# Refining a nanobody against RsfS

A tryptophan lies exposed on a β-strand of the ribosomal silencing factor RsfS from Bacteroidota. The site around it takes in neighbouring strands, a helical stretch of aromatic residues and leucines, and loops that carry acidic side chains.

The target sequence is: MNQRLDVIVDAMQDIKAKNIVKIDLRKLTDRPTDFFVVCEGESVTQVASIADNIQMRLKRELSEHPKSVNGGLVAKWVCLDYFDTIIHVFYPETRAFYELEDLWSDGEFTTYEDV

The starting nanobody is: QVQLQESGGGLVQPGGSLRLSCAASGFTVSDYLMYWVRQAPEKGLEWVSTIIGPEDYTYYKDSVKGRFTVSRDNAKNTLYLQMNSLKPEDAAQYYCAKTPGGGGGGGGGGIERGYRGQGTQVTVSS

Predicted structure:
């Protein structure tokens, strides 16, 4: 489990994603997944690149494939569903607008340094 | 002015179906993270489902997966919850909700801090 999360965060950092946050939901009774991992790119093109790198790294290193991929350049957001882990890559305004982190504020938050 | 109005509740037998509606005004439902919560007597609010993004990406609590479907109709600015195979434990007051979004975010509070309507009652009787 922690190996997958480490690969995800490292893949985000590879493309210089900002404001990387992991939300651990496992102690919540009513939860959509075990983990959210959230970050942002400073352009819609960078958002796409971060999401692509995450998928490539998980496929190459762990042989893992997403259940679904949603969003894209028009949505200014990409959601990668890996079953027990859901990854959100946002353009900054979209992140502020959805407020996903506030909705799940009862989870256990870990923040990662920008690189 | 954000307003949400739930409807479509009622009395149903176990195994039955209901379709809840959530009419929205003051905002466009497809632009926001929207969710359903429910409250049974003597219990707190319980998260049921979430729908986000223009592609209607959806999440469900485990006990309702495969039985409940959240959706929206953009022409009517309305969110729906189709509930099939209803069980006695599904009986509750159901609310649709919107995160404060649009720059109004402040402080935590989880599922309780969103805008909600008055709710609609679902009763499942044997």
């Amino acid at each position: 489990m922690n190996q997958r999360l480490d690969v995800i965060v490292d893949a985000m950092q590879d493309i210089k994603a900002k404001n990387i946050v992991k939300i651990d939901l496992r102690k919540l009774t009513d939860r959509p997944t075990d983990f959210f991992v959230v970050c942002e790119g400073e352009s819609v093109t960078q958002v796409a690149s971060i999401a692509d790198n995450i998928q490539m790294r998980l496929k190459r290193e762990l042989s893992e494939h997403p259940k679904s991929v949603n969003g894209g350049l028009v949505a200014k957001w990409v959601c990668l569903d890996y079953f027990d882990t859901i990854i959100h890559v946002f353009y900054p305004e979209t992140r502020a607008f959805y407020e996903l982190e506030d909705l799940w504020s009862d989870g256990e938050f870990t923040t990662y340094e920008d690189v | 002015q954000v307003q949400l109005q739930e409807s479509g509740g009622g009395l149903v037998q176990p195994g039955g179906s209901l379709r809840l509606s959530c009419a929205a005004s003051g905002f466009t439902v497809s632009d926001y993270l929207m969710y359903w919560v429910r409250q049974a007597p003597e219990k707190g609010l319980e998260w049921v489902s979430t729908i986000i993004g223009p592609e209607d990406y959806t999440y469900y609590k485990d006990s309702v997966k495969g039985r409940f479907t959240v959706s929206r109709d953009n022409a009517k600015n309305t969110l729906y919850l189709q509930m099939n195979s209803l069980k006695p434990e599904d009986a509750a007051q159901y609310y649709c909700a919107k995160t404060p979004g649009g720059g109004g975010g402040g402080g935590g509070g989880g599922i309780e801090r969103g805008y909600r309507g008055q709710g609609t009652q679902v009763t499942v009787s044997s």

Every structure and every effect on binding described here comes from computation, not experiment. Residues are numbered sequentially along each chain, not by an antibody scheme.

In the starting model, the nanobody's CDR2 lies across the target's strands, CDR1 meets the helical stretch, and a glycine-rich CDR3 runs beside target E99 and D102. Each round makes one mutation in the incumbent, the best design so far.

## Round 1: G105N

The CDR3 mutation G105N leaves computed binding about the same. The glycine only grazes target E99 and D102, and the asparagine finds no lasting partner for its amide. Binder L33 picks up a contact with target Y98, but to no evident advantage, and the starting design remains the incumbent.

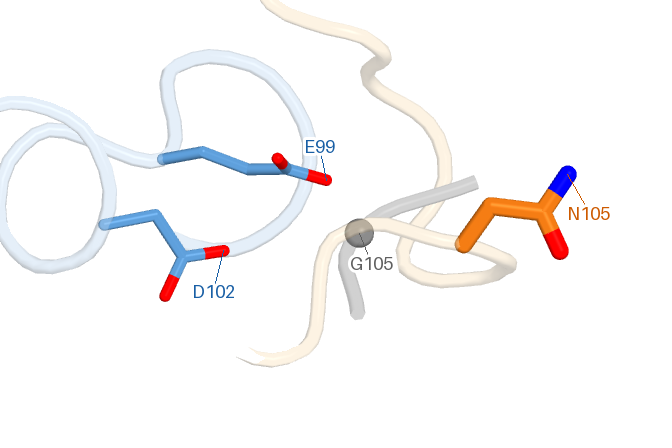
G105N is shown near target E99 and D102, with the old side chain in gray, the new one in orange and target residues in blue. Here and below, any dashes link polar atoms that lie close in one sampled model; a bond that most other predictions lack is treated as absent in the text.

## Round 2: Y57E

With Y57E in CDR2, the design is predicted to bind far worse. The tyrosine lies against target N70, C79 and D81 and hydrogen-bonds to D81, whereas the glutamate variant cannot be placed reliably. A likely reason is that the mutation removes a broad ring from the strand surface while bringing a negative charge toward an aspartate. Y57 stays.

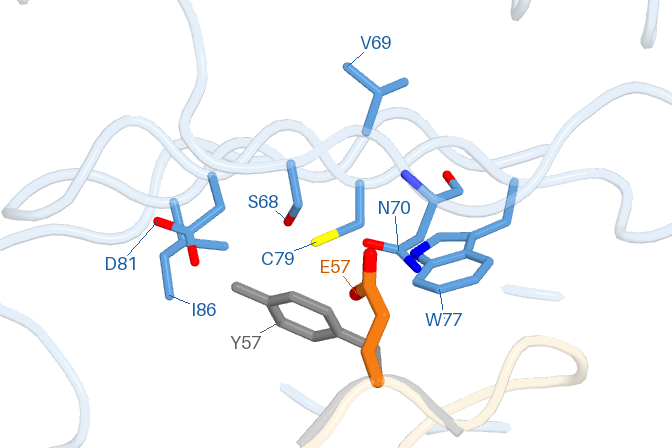
Y57E is laid onto the earlier pose, near target N70, W77, C79, D81 and I86.

## Round 3: G108Y

G108Y, in the glycine run of CDR3, ranks far worse and is dropped. The glycine has no stable contact to lose, and the variant has no trustworthy pose, so contacts do not explain the result. The loop may need flexibility here, or lack room for a ring.

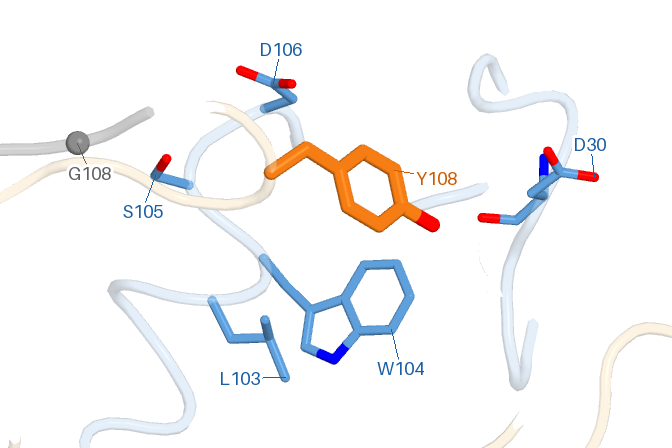
G108Y is overlaid on the earlier pose beside target D30, L103, W104, S105 and D106.

## Round 4: R113L

Computed binding goes down sharply with R113L, near the end of CDR3. The arginine forms salt bridges with target E99 and D102, which leucine cannot do, and the variant's position on the target becomes uncertain. Charge pairing plausibly helps tether the flexible loop to this acidic edge. The incumbent keeps R113.

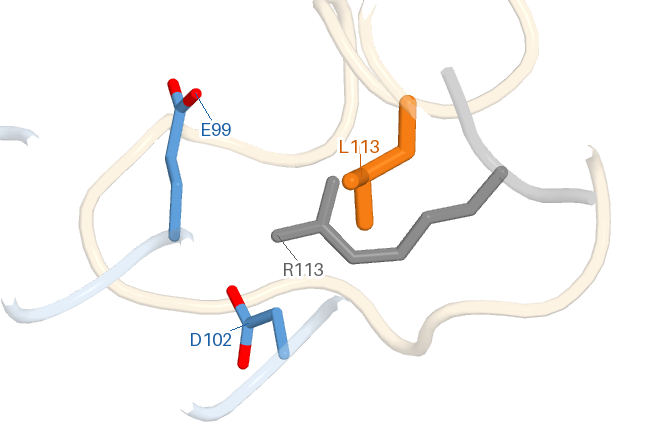
R113L is shown with target E99 and D102.

## Round 5: G102P

The CDR3 mutation G102P is predicted to bind much worse and is discarded. The glycine merely brushes target F97, and no dependable pose emerges for the proline variant. So light a contact hardly accounts for the loss. Proline restricts the backbone and removes its amide hydrogen, and either change could disturb the loop.

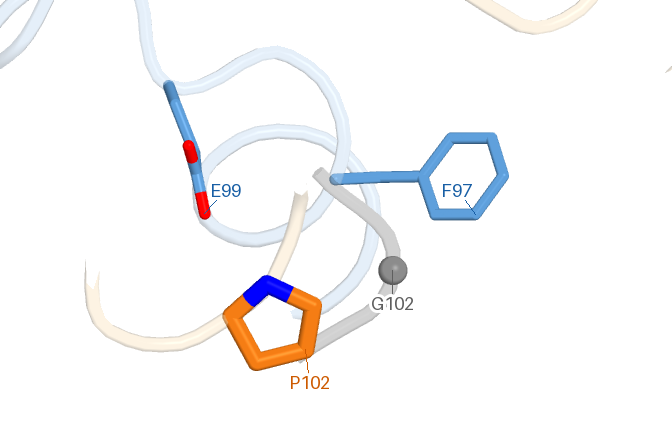
G102P is laid onto the earlier pose next to target F97 and E99.

## Round 6: D31I

In CDR1, D31I ranks about level with the incumbent, which stands. The aspartate lightly touches target F97 and Y98, and the isoleucine only skims Y98. The backbone of binder G53 gains a hydrogen bond to target Y98, but side chain 31 seems too peripheral for added hydrophobicity to matter.

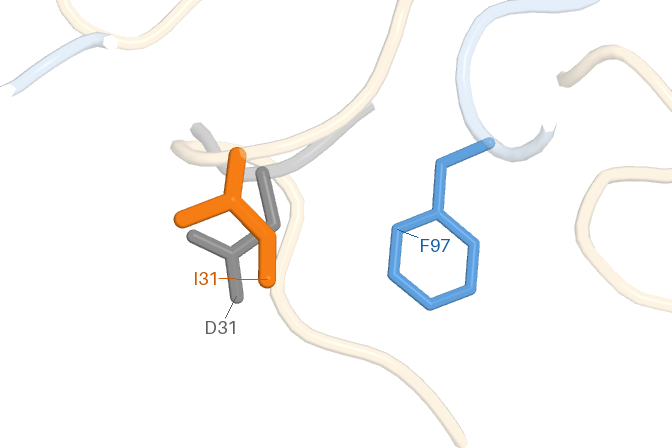
D31I is shown beside target F97.

## Round 7: E55P

E55P in CDR2 makes little difference to predicted binding and is not kept. The glutamate rests on target G71 and hydrogen-bonds to its backbone, while proline retains only the packing. Elsewhere, binder L33 and G53 gain contacts with target Y98, and binder P54 leaves target A75. These gains and losses may roughly cancel.

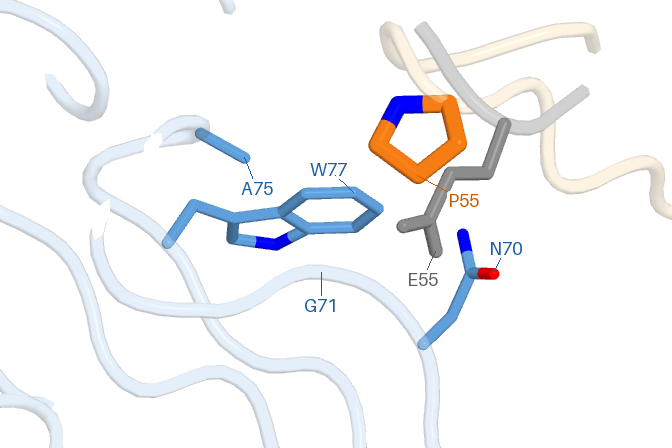
E55P is shown among target N70, G71, A75 and W77.

## Round 8: E55I

At the same position, E55I is predicted to bind far better and becomes the incumbent. The glutamate's hydrogen bond to target G71 is gone, but the isoleucine fits against target N70, G71, W77 and C79. The backbones of binder I55 and D56 now hydrogen-bond to target N70. Binder D31 and P54 also engage target Y98, although binder L33 leaves target L100 and L103.

Proline also removed the charge, without benefit. The gain therefore probably comes from a branched hydrophobic side chain that reaches the nonpolar patch at target W77 and C79 and seats CDR2 against it.

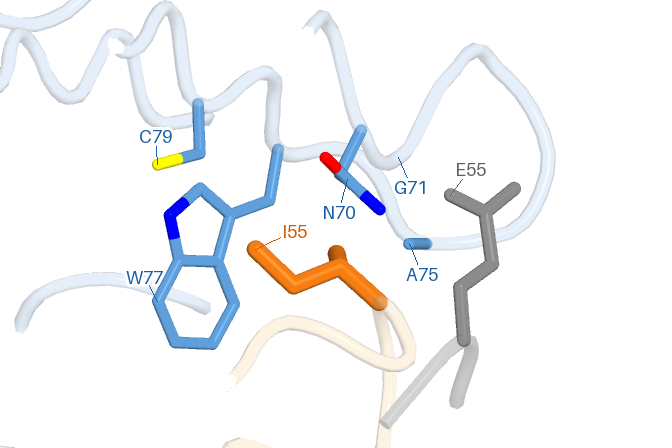
E55I is shown with target N70, G71, A75, W77 and C79.

## Round 9: G109R

Computed binding holds roughly steady with G109R in CDR3. The glycine has only glancing contact with target D102 and S105, and the arginine settles on no target residue. A positive charge near an acidic surface apparently earns little unless it pairs with something. The incumbent is unchanged.

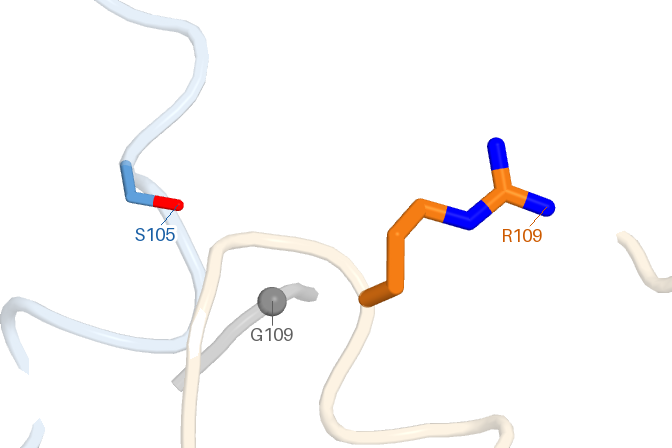
G109R is shown near target S105.

## Round 10: Y57T

The CDR2 mutation Y57T ranks far worse, so the tyrosine is retained. In the incumbent it covers target N70, C79, D81 and I86 and hydrogen-bonds to D81. Threonine scarcely reaches N70, and the backbone hydrogen bonds from binder I55 and D56 to that residue disappear. Since a neutral replacement fares badly, as the acidic one did, the loss of the ring and its far-reaching hydroxyl is the likely common cause.

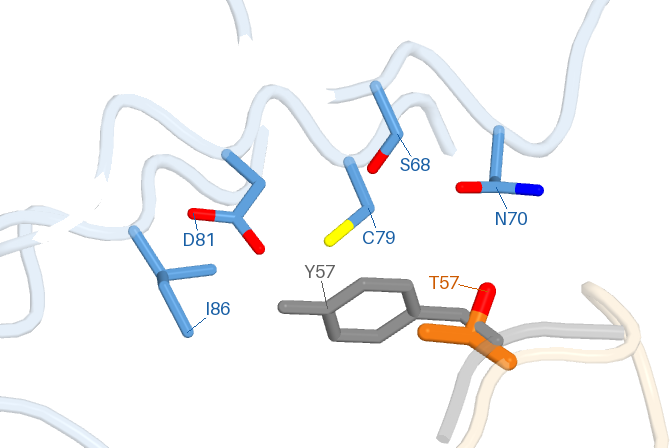
Y57T is shown against target S68, N70, C79, D81 and I86.

## Round 11: Y59K

Y59K, also in CDR2, is predicted to bind worse and is set aside. The tyrosine nestles among target P32, F36 and W104, with a hydrogen bond to W104. Lysine touches target P32 and I86 and forms a salt bridge with D81, but it loses the aromatic neighbours and approaches the positive charge of target K67. The new ion pair seems not to repay those costs.

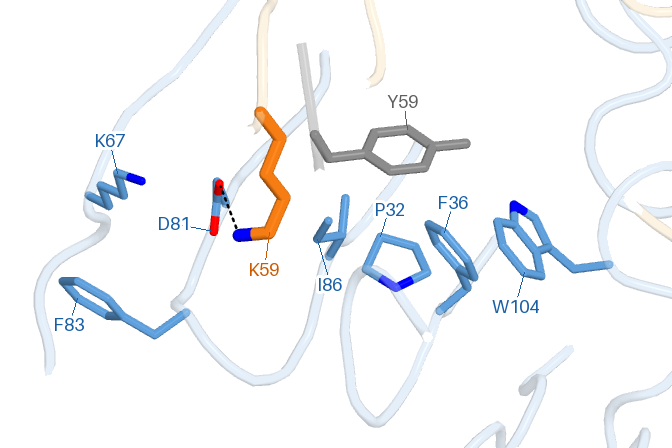
Y59K is shown with target P32, F36, K67, D81, I86 and W104.

## Round 12: G107Y

With G107Y in CDR3, computed binding goes up, and this variant takes over as the incumbent. The glycine just reaches target D102, while the tyrosine makes no persistent target contact, so its own contacts do not explain the gain. A backbone hydrogen bond does appear between binder G104 and target Y98, suggesting that the mutation favors a more useful loop shape.

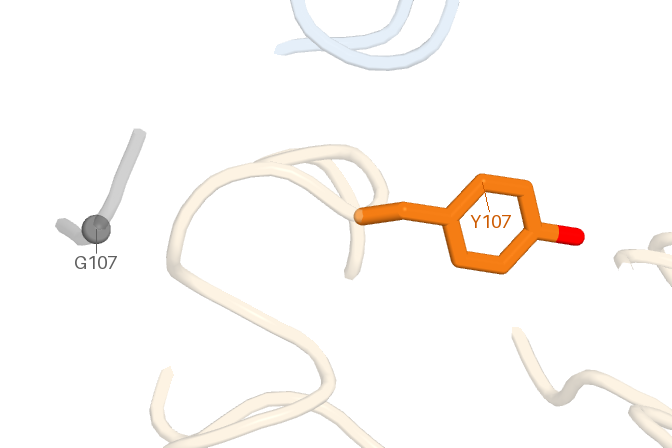
G107Y is shown with the old binder laid onto the new pose and no target residue close enough to draw.

## Round 13: G109R

G109R, now made in the design carrying Y107, ranks better and is carried forward. Where the glycine has no stable partner, the arginine lies against target W104 and forms a salt bridge with target D106. Arginine suits such a spot because its flat, charged end can both rest on a ring and pair with a carboxylate. The backbone of binder G105 also gains a hydrogen bond to target D102.

The same mutation made no clear difference in round 9, and G107Y is all that separates the two backgrounds. Y107 may arrange the loop so that the arginine can reach its partners.

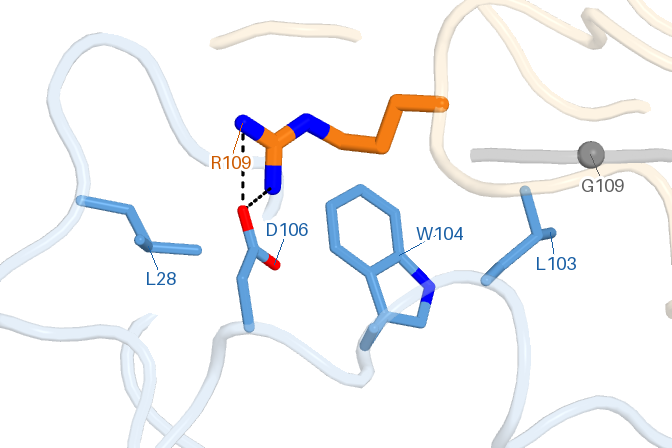
G109R is shown near target L28, L103, W104 and D106, with the old binder laid onto the new pose.

## Round 14: P54G

In CDR2, P54G sends computed binding far down, and the incumbent stands. The proline presses against target W77 and Y98, whereas glycine makes only faint contact with A75 and Y98. Farther away, binder G104 and G105 lose their backbone hydrogen bonds to the target, and binder K65 no longer rests on target P32. Lost packing and a looser backbone could both contribute.

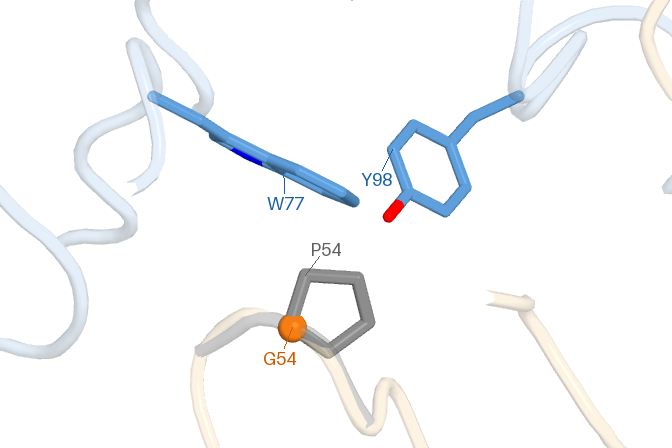
P54G is shown with target W77 and Y98.

## Round 15: P54I

P54I is predicted to bind far worse and is not adopted. Isoleucine preserves the proline's contacts with target W77 and Y98 and adds A75, yet binder K65, G104 and G105 lose the same interactions as with glycine. Hydrophobic contact alone thus appears insufficient. Both results fit the idea that proline's compact, rigid ring sets a geometry on which other parts of the interface depend.

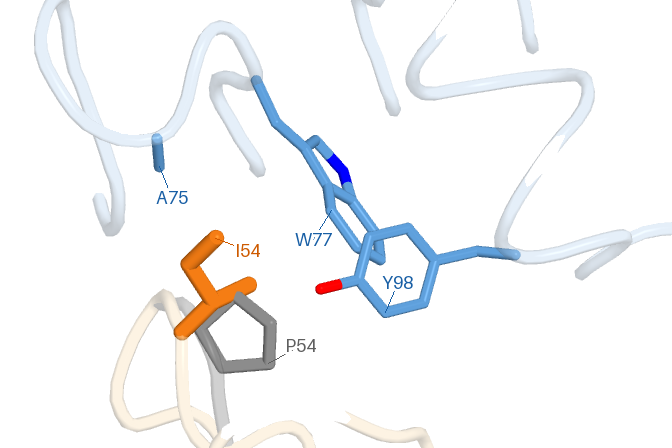
P54I is shown with target A75, W77 and Y98.

## The final design

The best design carries E55I, G107Y and G109R. It ranks far better than the start, and its interface is predicted with confidence.

Its sequence is: QVQLQESGGGLVQPGGSLRLSCAASGFTVSDYLMYWVRQAPEKGLEWVSTIIGPIDYTYYKDSVKGRFTVSRDNAKNTLYLQMNSLKPEDAAQYYCAKTPGGGGGGYGRGIERGYRGQGTQVTVSS

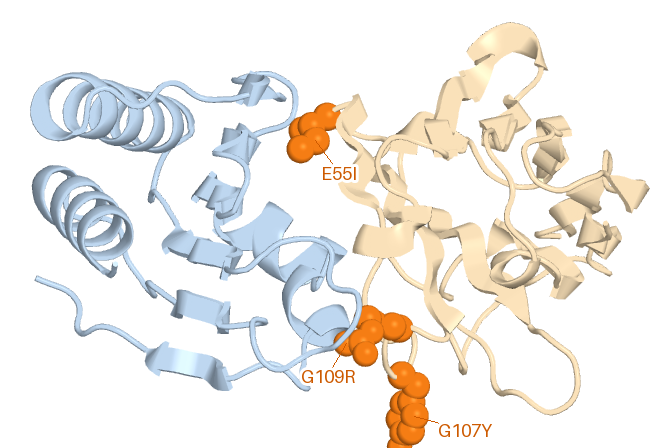
The final complex is shown with the target in pale blue, the binder in pale orange and the side chains changed by E55I, G107Y and G109R as orange spheres.

## What RsfS wants from a binder

The predictions favor an interface built on CDR2. Binder position 54 is best served by proline against target W77 and Y98, and position 55 by a branched hydrophobic residue that reaches target W77 and C79. Tyrosines at binder positions 57 and 59 combine broad packing with hydrogen bonds to target D81 and W104, respectively.

Along the target's acidic edge, the predictions favor arginines in CDR3. Binder R109 meets target W104 and D106 when binder Y107 is present. Binder R113 is also worth keeping, although that evidence comes from the starting design and its salt bridges are absent from the final model.

The models argue against replacing binder P54, trading Y57 or Y59 for small or charged residues, or putting proline at binder position 102 or a bulky ring at 108. They also suggest that a charge added to the flexible CDR3 pays only when the loop can bring it to a partner.